Engineer: The target is an archaeal Roadblock/LAMTOR2 domain-containing protein: MSEVKEIKKARQNLKKTLRALVESDDNLLGALLVDSRPGMSAGMPLSSYIRDEESKVGPSGGRKDILGGTILEARDKIKRLSDKDRLNLGDLKRSMIEGKNGLSILIPLPEAEAILLIWGGKKTNVGFVYTVLRNLAEKISDLTMKAA

The starting nanobody, numbered sequentially rather than by an antibody scheme, is: QVQLQESGGGLVQAGGSLRLSCAASGGISSSYAMGWFRQAPGKEREFVAASWLSGGITYYADSVRGRFTISRDNAKNTVYLEMNSLKPEDTAVYYCAAGQDFYPKYSVGDDDDFWGQGTQVTVSS

Modelled complex:
Amino acid sequence: MSEVKEIKKARQNLKKTLRALVESDDNLLGALLVDSRPGMSAGMPLSSYIRDEESKVGPSGGRKDILGGTILEARDKIKRLSDKDRLNLGDLKRSMIEGKNGLSILIPLPEAEAILLIWGGKKTNVGFVYTVLRNLAEKISDLTMKAA
Amino acid sequence: QVQLQESGGGLVQAGGSLRLSCAASGGISSSYAMGWFRQAPGKEREFVAASWLSGGITYYADSVRGRFTISRDNAKNTVYLEMNSLKPEDTAVYYCAAGQDFYPKYSVGDDDDFWGQGTQVTVSS
């Protein structure tokens, strides 16, 4: 099988995996994978699944590109709390933001040089989402490395 | 059916400028990005620049930092690449592309992506 065929399969499986993640819970509304490599492509949307682009929670009108830069800035600011001269938590594994209308979870994928963001409504069961993420995060990381 | 047509390629001296155009015919979803890839002889196709239609945010390869500018005219469904301070290593066939997911490395034959035929850019010393 040619390298091109393997890359196409990885891209298709990545899309399917993001869809499966979001559809694992009716309260999840979307997932976005962005490039976190330093440089001029940082924050670029790599893959996504958004259940309803007209949802009150999430990027309206399909403006997922606006989220990319914000994800990087949030990762950097949150990571500073983990620094040795702050809380000394080590490398950032994930961060959750809970708001009035819902929540989001930011998951660095360092081997893939990417960041996964998922979000949902206020009834989202965080414990269940973490269980699903434990099962899928490495798969998403591996697929991202093959897709890029 | 979406069709992409590039224009504006040619021969230019090092340090010069060119403006590439890519006109899209047919319907392109506002969730799509349009952008540019290039392929030099004997090399793999590489990402140059992209712009998402809905948000208008732009992204560039590091190799073109500060020298190339992507822009678009939504009324004409056209994306432009302004190439300044051109170098001999910018010599390549430049391809316009459109898709929902843009990956840094081109890998031929993604059924969801649309590609133009390419336009040659040659930068002489």
């Amino acid at each position: 099988m040619s390298e091109v065929k393997e890359i196409k399969k990885a891209r298709q499986n990545l899309k399917k995996t993001l869809r499966a993640l979001v559809e694992s819970d009716d309260n999840l509304l979307g997932a976005l994978l962005v490039d976190s490599r330093p440089g001029m492509s940082a924050g670029m949307p790599l893959s996504s699944y958004i259940r309803d682009e007209e949802s009150k929670v999430g990027p309206s009108g399909g403006r997922k590109d606006i989220l990319g830069g914000t994800i990087l800035e949030a990762r950097d600011k949150i990571k500073r709390l983990s620094d040795k001269d702050r809380l000394n938590l080590g490398d950032l594994k994930r961060s959750m933001i809970e708001g009035k209308n819902g929540l989001s979870i930011l998951i660095p994928l360092p081997e893939a040089e990417a960041i996964l963001l998922i979000w949902g409504g206020k009834k989202t069961n965080v414990g269940f989402v973490y269980t699903v993420l434990r099962n899928l995060a490495e798969k998403i990381s591996d697929l991202t490395m093959k897709a890029a | 059916q979406v069709q992409l047509q590039e224009s504006g390629g040619g021969l230019v001296q090092a340090g010069g400028s060119l403006r590439l155009s890519c006109a899209a015919s047919g319907g392109i979803s506002s969730s799509y990005a349009m952008g540019w890839f290039r392929q030099a002889p004997g090399k793999e196709r590489e990402f140059v620049a992209a712009s998402w239609l809905s948000g208008g945010i732009t992204y560039y390869a590091d190799s073109v930092r500060g020298r190339f500018t992507i822009s678009r005219d939504n009324a004409k469904n056209t994306v432009y690449l302004e190439m300044n301070s051109l170098k001999p290593e910018d010599t390549a066939v430049y391809y316009c592309a459109a898709g929902q997911d843009f990956y840094p490395k081109y890998s031929v034959g993604d059924d969801d992506d649309f590609w133009g035929q390419g336009t040659q850019v040659t930068v002489s010393s």

Where does it sit?

Analyst: Its CDR2 and nearby framework cover the target's M40 to P45 loop and D65, while CDR3 reaches target R11, K15, L46 and A148. All structures and binding effects here are computed, and none is measured.

Engineer: What does I57->S do in CDR2?

Analyst: The modelled interface improves greatly. Isoleucine rests against target D65 and I66, hydrogen bonding to D65 through its backbone. Serine gives up I66 but adds hydrogen bonds to D65's side chain and backbone, so a small hydroxyl seems to suit this acidic spot. The mutant becomes the working design.

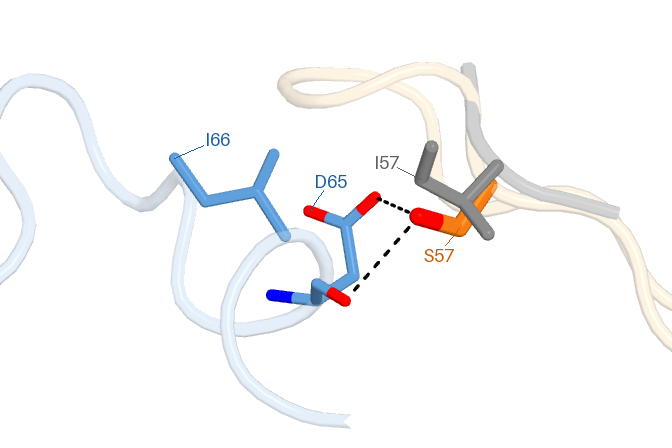
I57->S beside target D65 and I66, with the old side chain gray, the new one orange and target residues blue. Throughout, dashed lines are the polar contacts of just the one model drawn; some don't hold up in repeat predictions, and the text doesn't count them.

Engineer: And K105->R + S107->G in CDR3?

Analyst: The pair scores above the working design, and both are kept. Lysine lies against target A148. Arginine also forms a salt bridge with target D35 and hydrogen bonds to the backbone of target A112 and E113, despite the like charge of target R37 nearby. Neither residue at 107 makes steady contact. Arginine's broad charged group plausibly helps, but the replacements aren't tested separately.

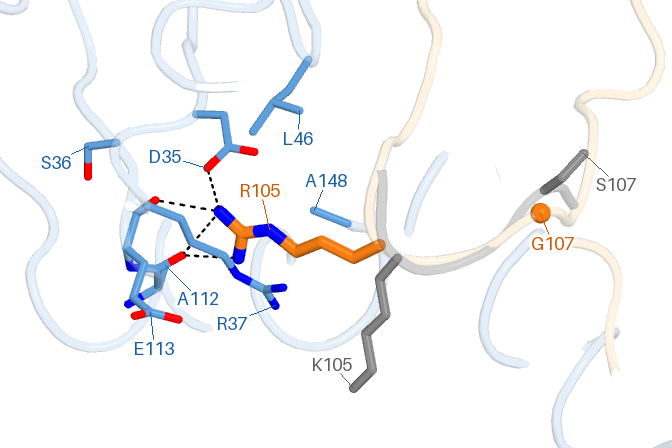
K105->R + S107->G, with target D35, R37, A112, E113 and A148.

Engineer: How does W52->L fare in CDR2?

Analyst: It is expected to reduce affinity sharply. Tryptophan spans target M44, P45 and D65, whereas leucine misses M44. Binder G55 and G56 also lose their backbone hydrogen bonds to D65, suggesting that the large ring both covers the methionine and supports the loop.

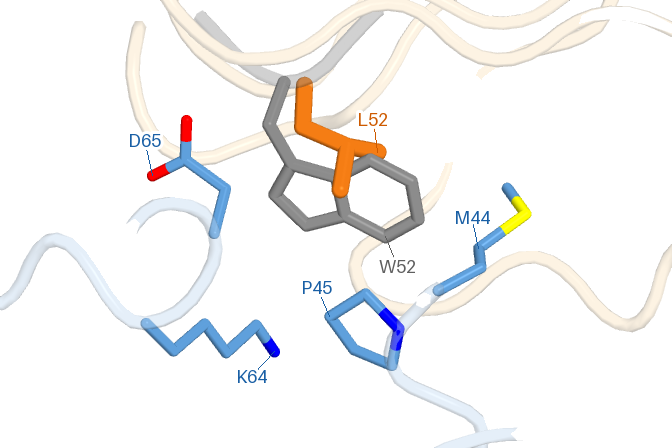
W52->L near target M44, P45 and D65.

Engineer: What about Y59->H in CDR2 + Q100->E in CDR3?

Analyst: The modelled interface deteriorates badly. Tyrosine lies along target S41, G43, M44 and P45, hydrogen bonding to the backbone of G43 and D65. Histidine touches G43 and M44 and bonds to A42's backbone instead. Glutamate retains glutamine's backbone bond to target K64. The smaller ring is the likelier cause, though either replacement could contribute.

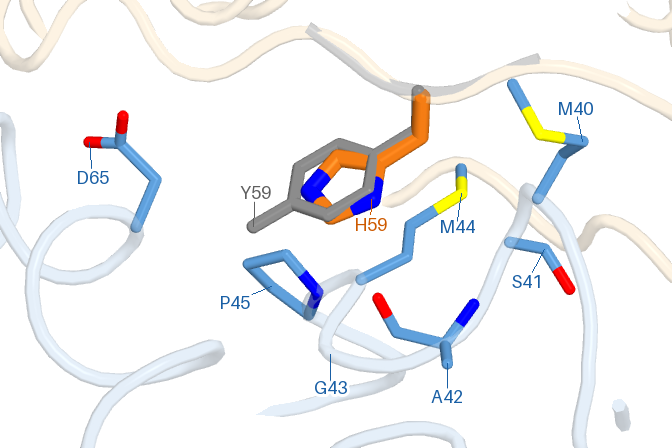
Y59->H against the target's M40 to P45 loop and D65.

Engineer: What happens with G55->Y + Y59->T, both in CDR2?

Analyst: This mutant scores far below the working design. The prediction can't place it reliably, so its contacts are unknown. Glycine's backbone bonds to target D65 in a turn that may not tolerate bulk, and threonine lacks tyrosine's reach. The two effects can't be separated.

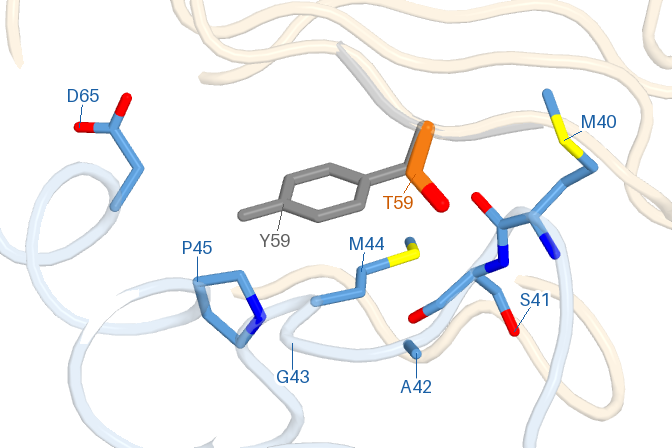
Y59->T laid onto the earlier design's pose, with target M40 to P45 and D65.

Engineer: And G109->P in CDR3?

Analyst: That is expected to enhance affinity, and it carries forward. Both residues only graze target K8 and R11. Elsewhere, binder D101 trades contact with target L46 and S47 for a salt bridge with K15, while binder R105 and Y106 gain hydrogen bonds to the backbone of target A148 and M145. Proline restricts the backbone and may steady a favorable loop shape.

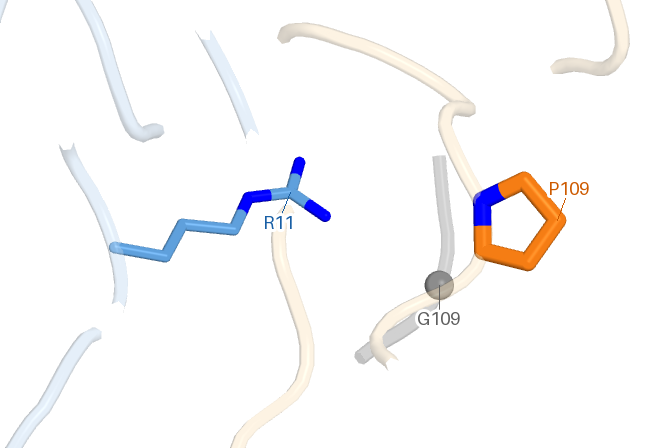
G109->P near target R11.

Engineer: What does Y59->L do?

Analyst: Predicted affinity drops steeply, and no dependable binding arrangement emerges. This replacement isolates position 59. Leucine is hydrophobic but lacks the flat ring and hydroxyl, which probably let tyrosine cover the target loop while bonding to its G43.

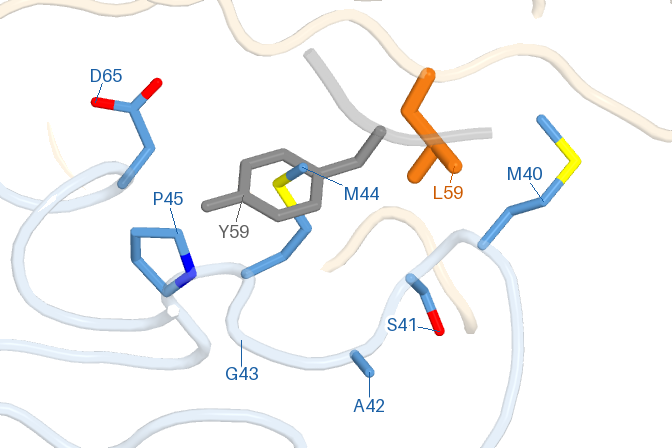
Y59->L beside target M40 to P45 and D65.

Engineer: How about G56->S in CDR2 + D110->G in CDR3?

Analyst: The modelled interface deteriorates. Glycine 56's backbone bond to target D65 gives way to a glancing contact, and binder S57 loses its own backbone bond there. Removing aspartate 110 also removes a salt bridge with target K15. Either loss could explain the result.

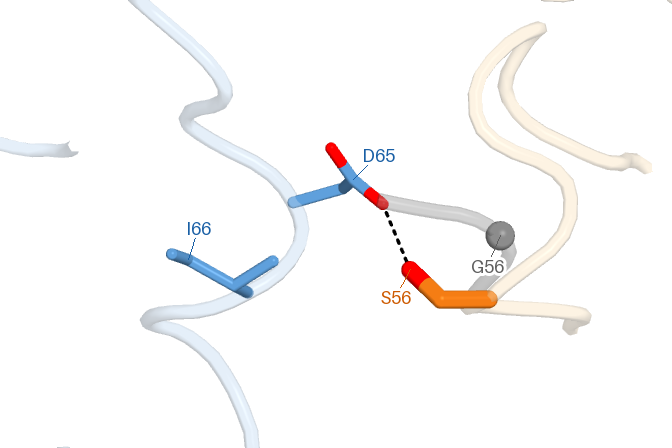
G56->S near target D65 and I66.

Engineer: And S57->A + Y59->M?

Analyst: They score far below the working design, with a placement too uncertain to read. Alanine lacks serine's hydroxyl for target D65, and methionine offers the target loop neither ring nor hydroxyl. Both plausibly matter, in unknown shares.

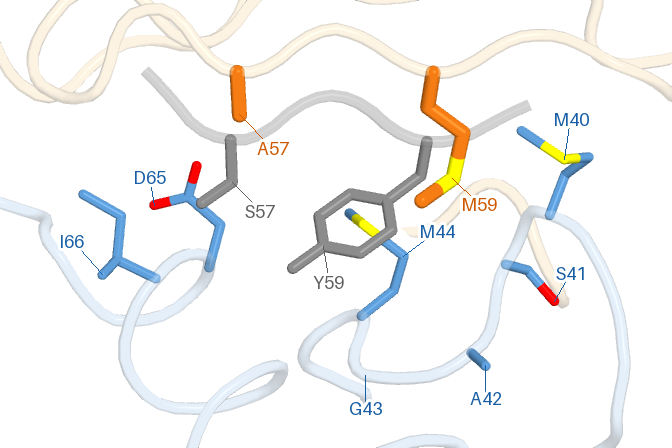
S57->A + Y59->M, with target G43, M44, D65 and I66.

Engineer: What comes of R105->L?

Analyst: A large reduction in affinity is expected. Arginine's salt bridge with target D35 and its hydrogen bonds to the target backbone vanish, leaving leucine against target M44. Binder D101 also loses its bridge to target K15. This position apparently favors a long, positive side chain.

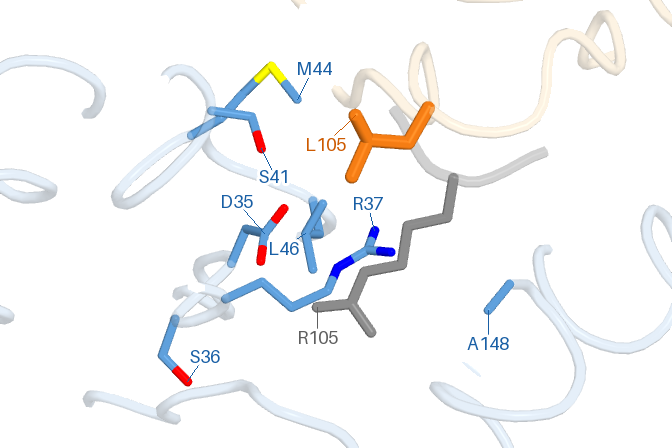
R105->L, with target D35, R37, M44 and A148.

Engineer: And Y103->W + D112->E in CDR3?

Analyst: The modelled interface improves, so both join the working design. Tyrosine touches target R11 and A148. Tryptophan adds L14, L46, T144 and A147, plus a hydrogen bond to L46's backbone. Glutamate preserves aspartate's salt bridge with target K15. Better filling of this largely nonpolar pocket is the likely reason, though no mutant isolates that replacement.

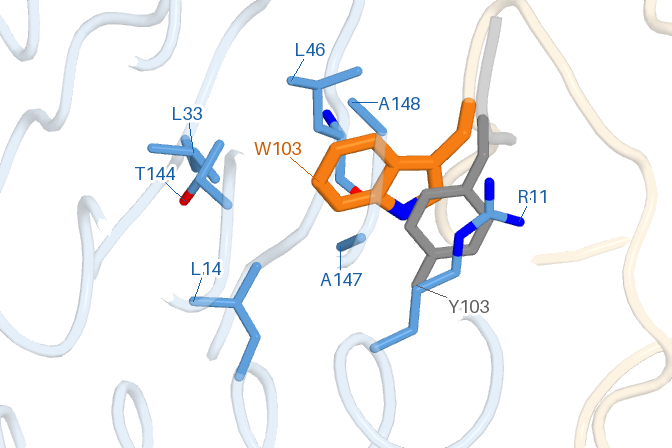
Y103->W among target R11, L14, L46, T144, A147 and A148.

Engineer: What about F102->E, next door?

Analyst: It scores far below the working design. Phenylalanine only brushes target M44, P45 and L46, while glutamate forms salt bridges with target K15 and K64 and a hydrogen bond with S48. However, the nanobody shifts, and binder G56 and Q100 lose hydrogen bonds to target D65 and K64. The new pairings may cost more than they return.

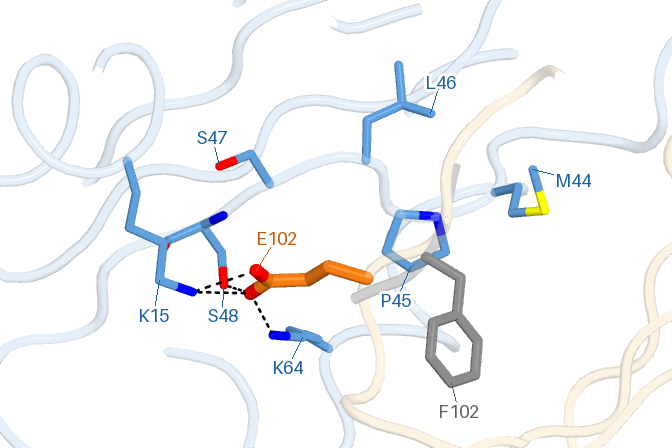
F102->E, with target K15, L46, S48 and K64.

Engineer: And the shorter acid, F102->D?

Analyst: Again the modelled interface deteriorates severely. Aspartate pairs with target K15 and hydrogen bonds to S47, but binder S54 and Q100 lose bonds to target G62 and K64. Both acids add contacts yet fare poorly, so phenylalanine may help shape CDR3, or a charge here may be costly to shield from water.

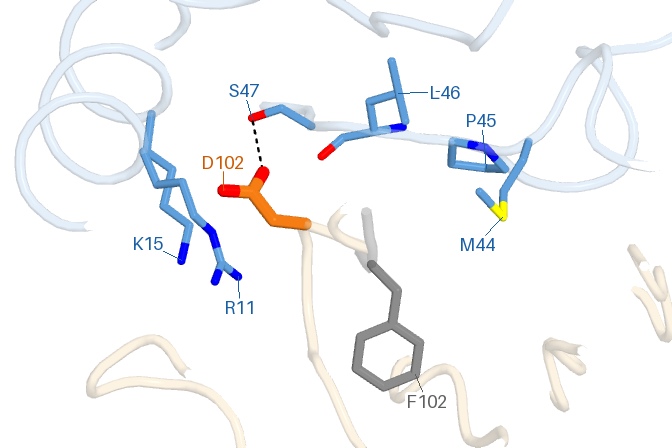
F102->D near target K15, L46 and S47.

Engineer: How does W103->N compare?

Analyst: It is expected to reduce affinity greatly. Asparagine bonds to the backbone of target M44 and P45 and still touches L46, but abandons R11, L14, T144, A147 and A148. A small polar group seems unable to substitute for a ring filling this pocket.

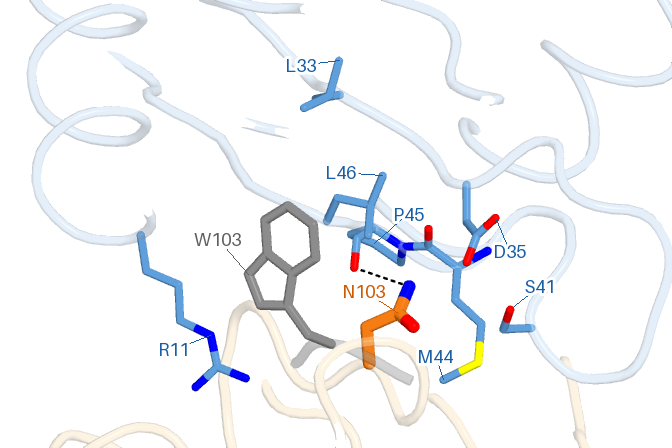
W103->N, with target R11, M44, P45 and L46.

Engineer: What does S30->Q do in CDR1?

Analyst: The modelled interface is essentially unchanged, and the working design stays. Serine skims target G61 and glutamine makes no lasting contact, as fits a position at the rim.

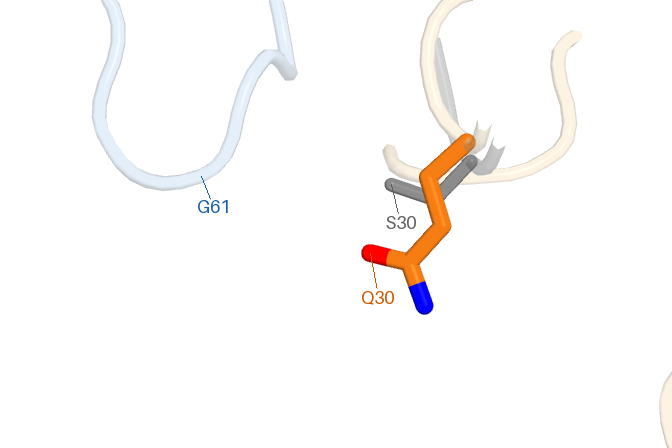
S30->Q near target G61.

Engineer: And S31->N, also in CDR1?

Analyst: It scores about level and isn't kept. Serine's faint contact with target G62 and K64 disappears. Binder S54 and Q100 each lose a hydrogen bond to those residues without evident cost, so those same losses probably don't explain F102->D by themselves.

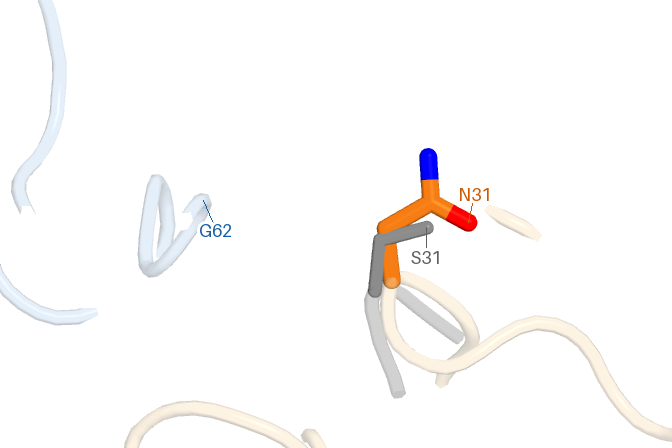
S31->N near target G62.

Engineer: Which design is best overall?

Analyst: The one with I57->S + Y103->W + K105->R + S107->G + G109->P + D112->E. It scores far above the start, with a confidently predicted interface: QVQLQESGGGLVQAGGSLRLSCAASGGISSSYAMGWFRQAPGKEREFVAASWLSGGSTYYADSVRGRFTISRDNAKNTVYLEMNSLKPEDTAVYYCAAGQDFWPRYGVPDDEDFWGQGTQVTVSS

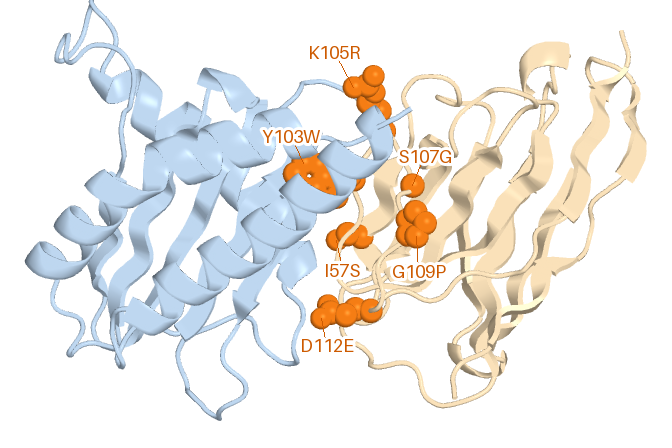
The whole final complex, with the target pale blue, the binder pale orange and side chains that differ from the start as orange spheres.

Engineer: What does this target want from a binder?

Analyst: The predictions favor aromatic residues at three binder positions: W52 and Y59 over the target loop around M44, and W103 in the pocket by target L14 and L46. Target D65 suits a small hydroxyl at binder 57, with glycines at 55 and 56 supplying backbone bonds.

In CDR3 they favor proline at 109, acids at 110 and 112 facing target K15, and arginine at 105. That arginine pairs with target E3 rather than D35 in the final model, so its exact partner is uncertain. They argue against shrinking those aromatics, putting leucine at 105, or placing an acid at 102, even where it gains salt bridges.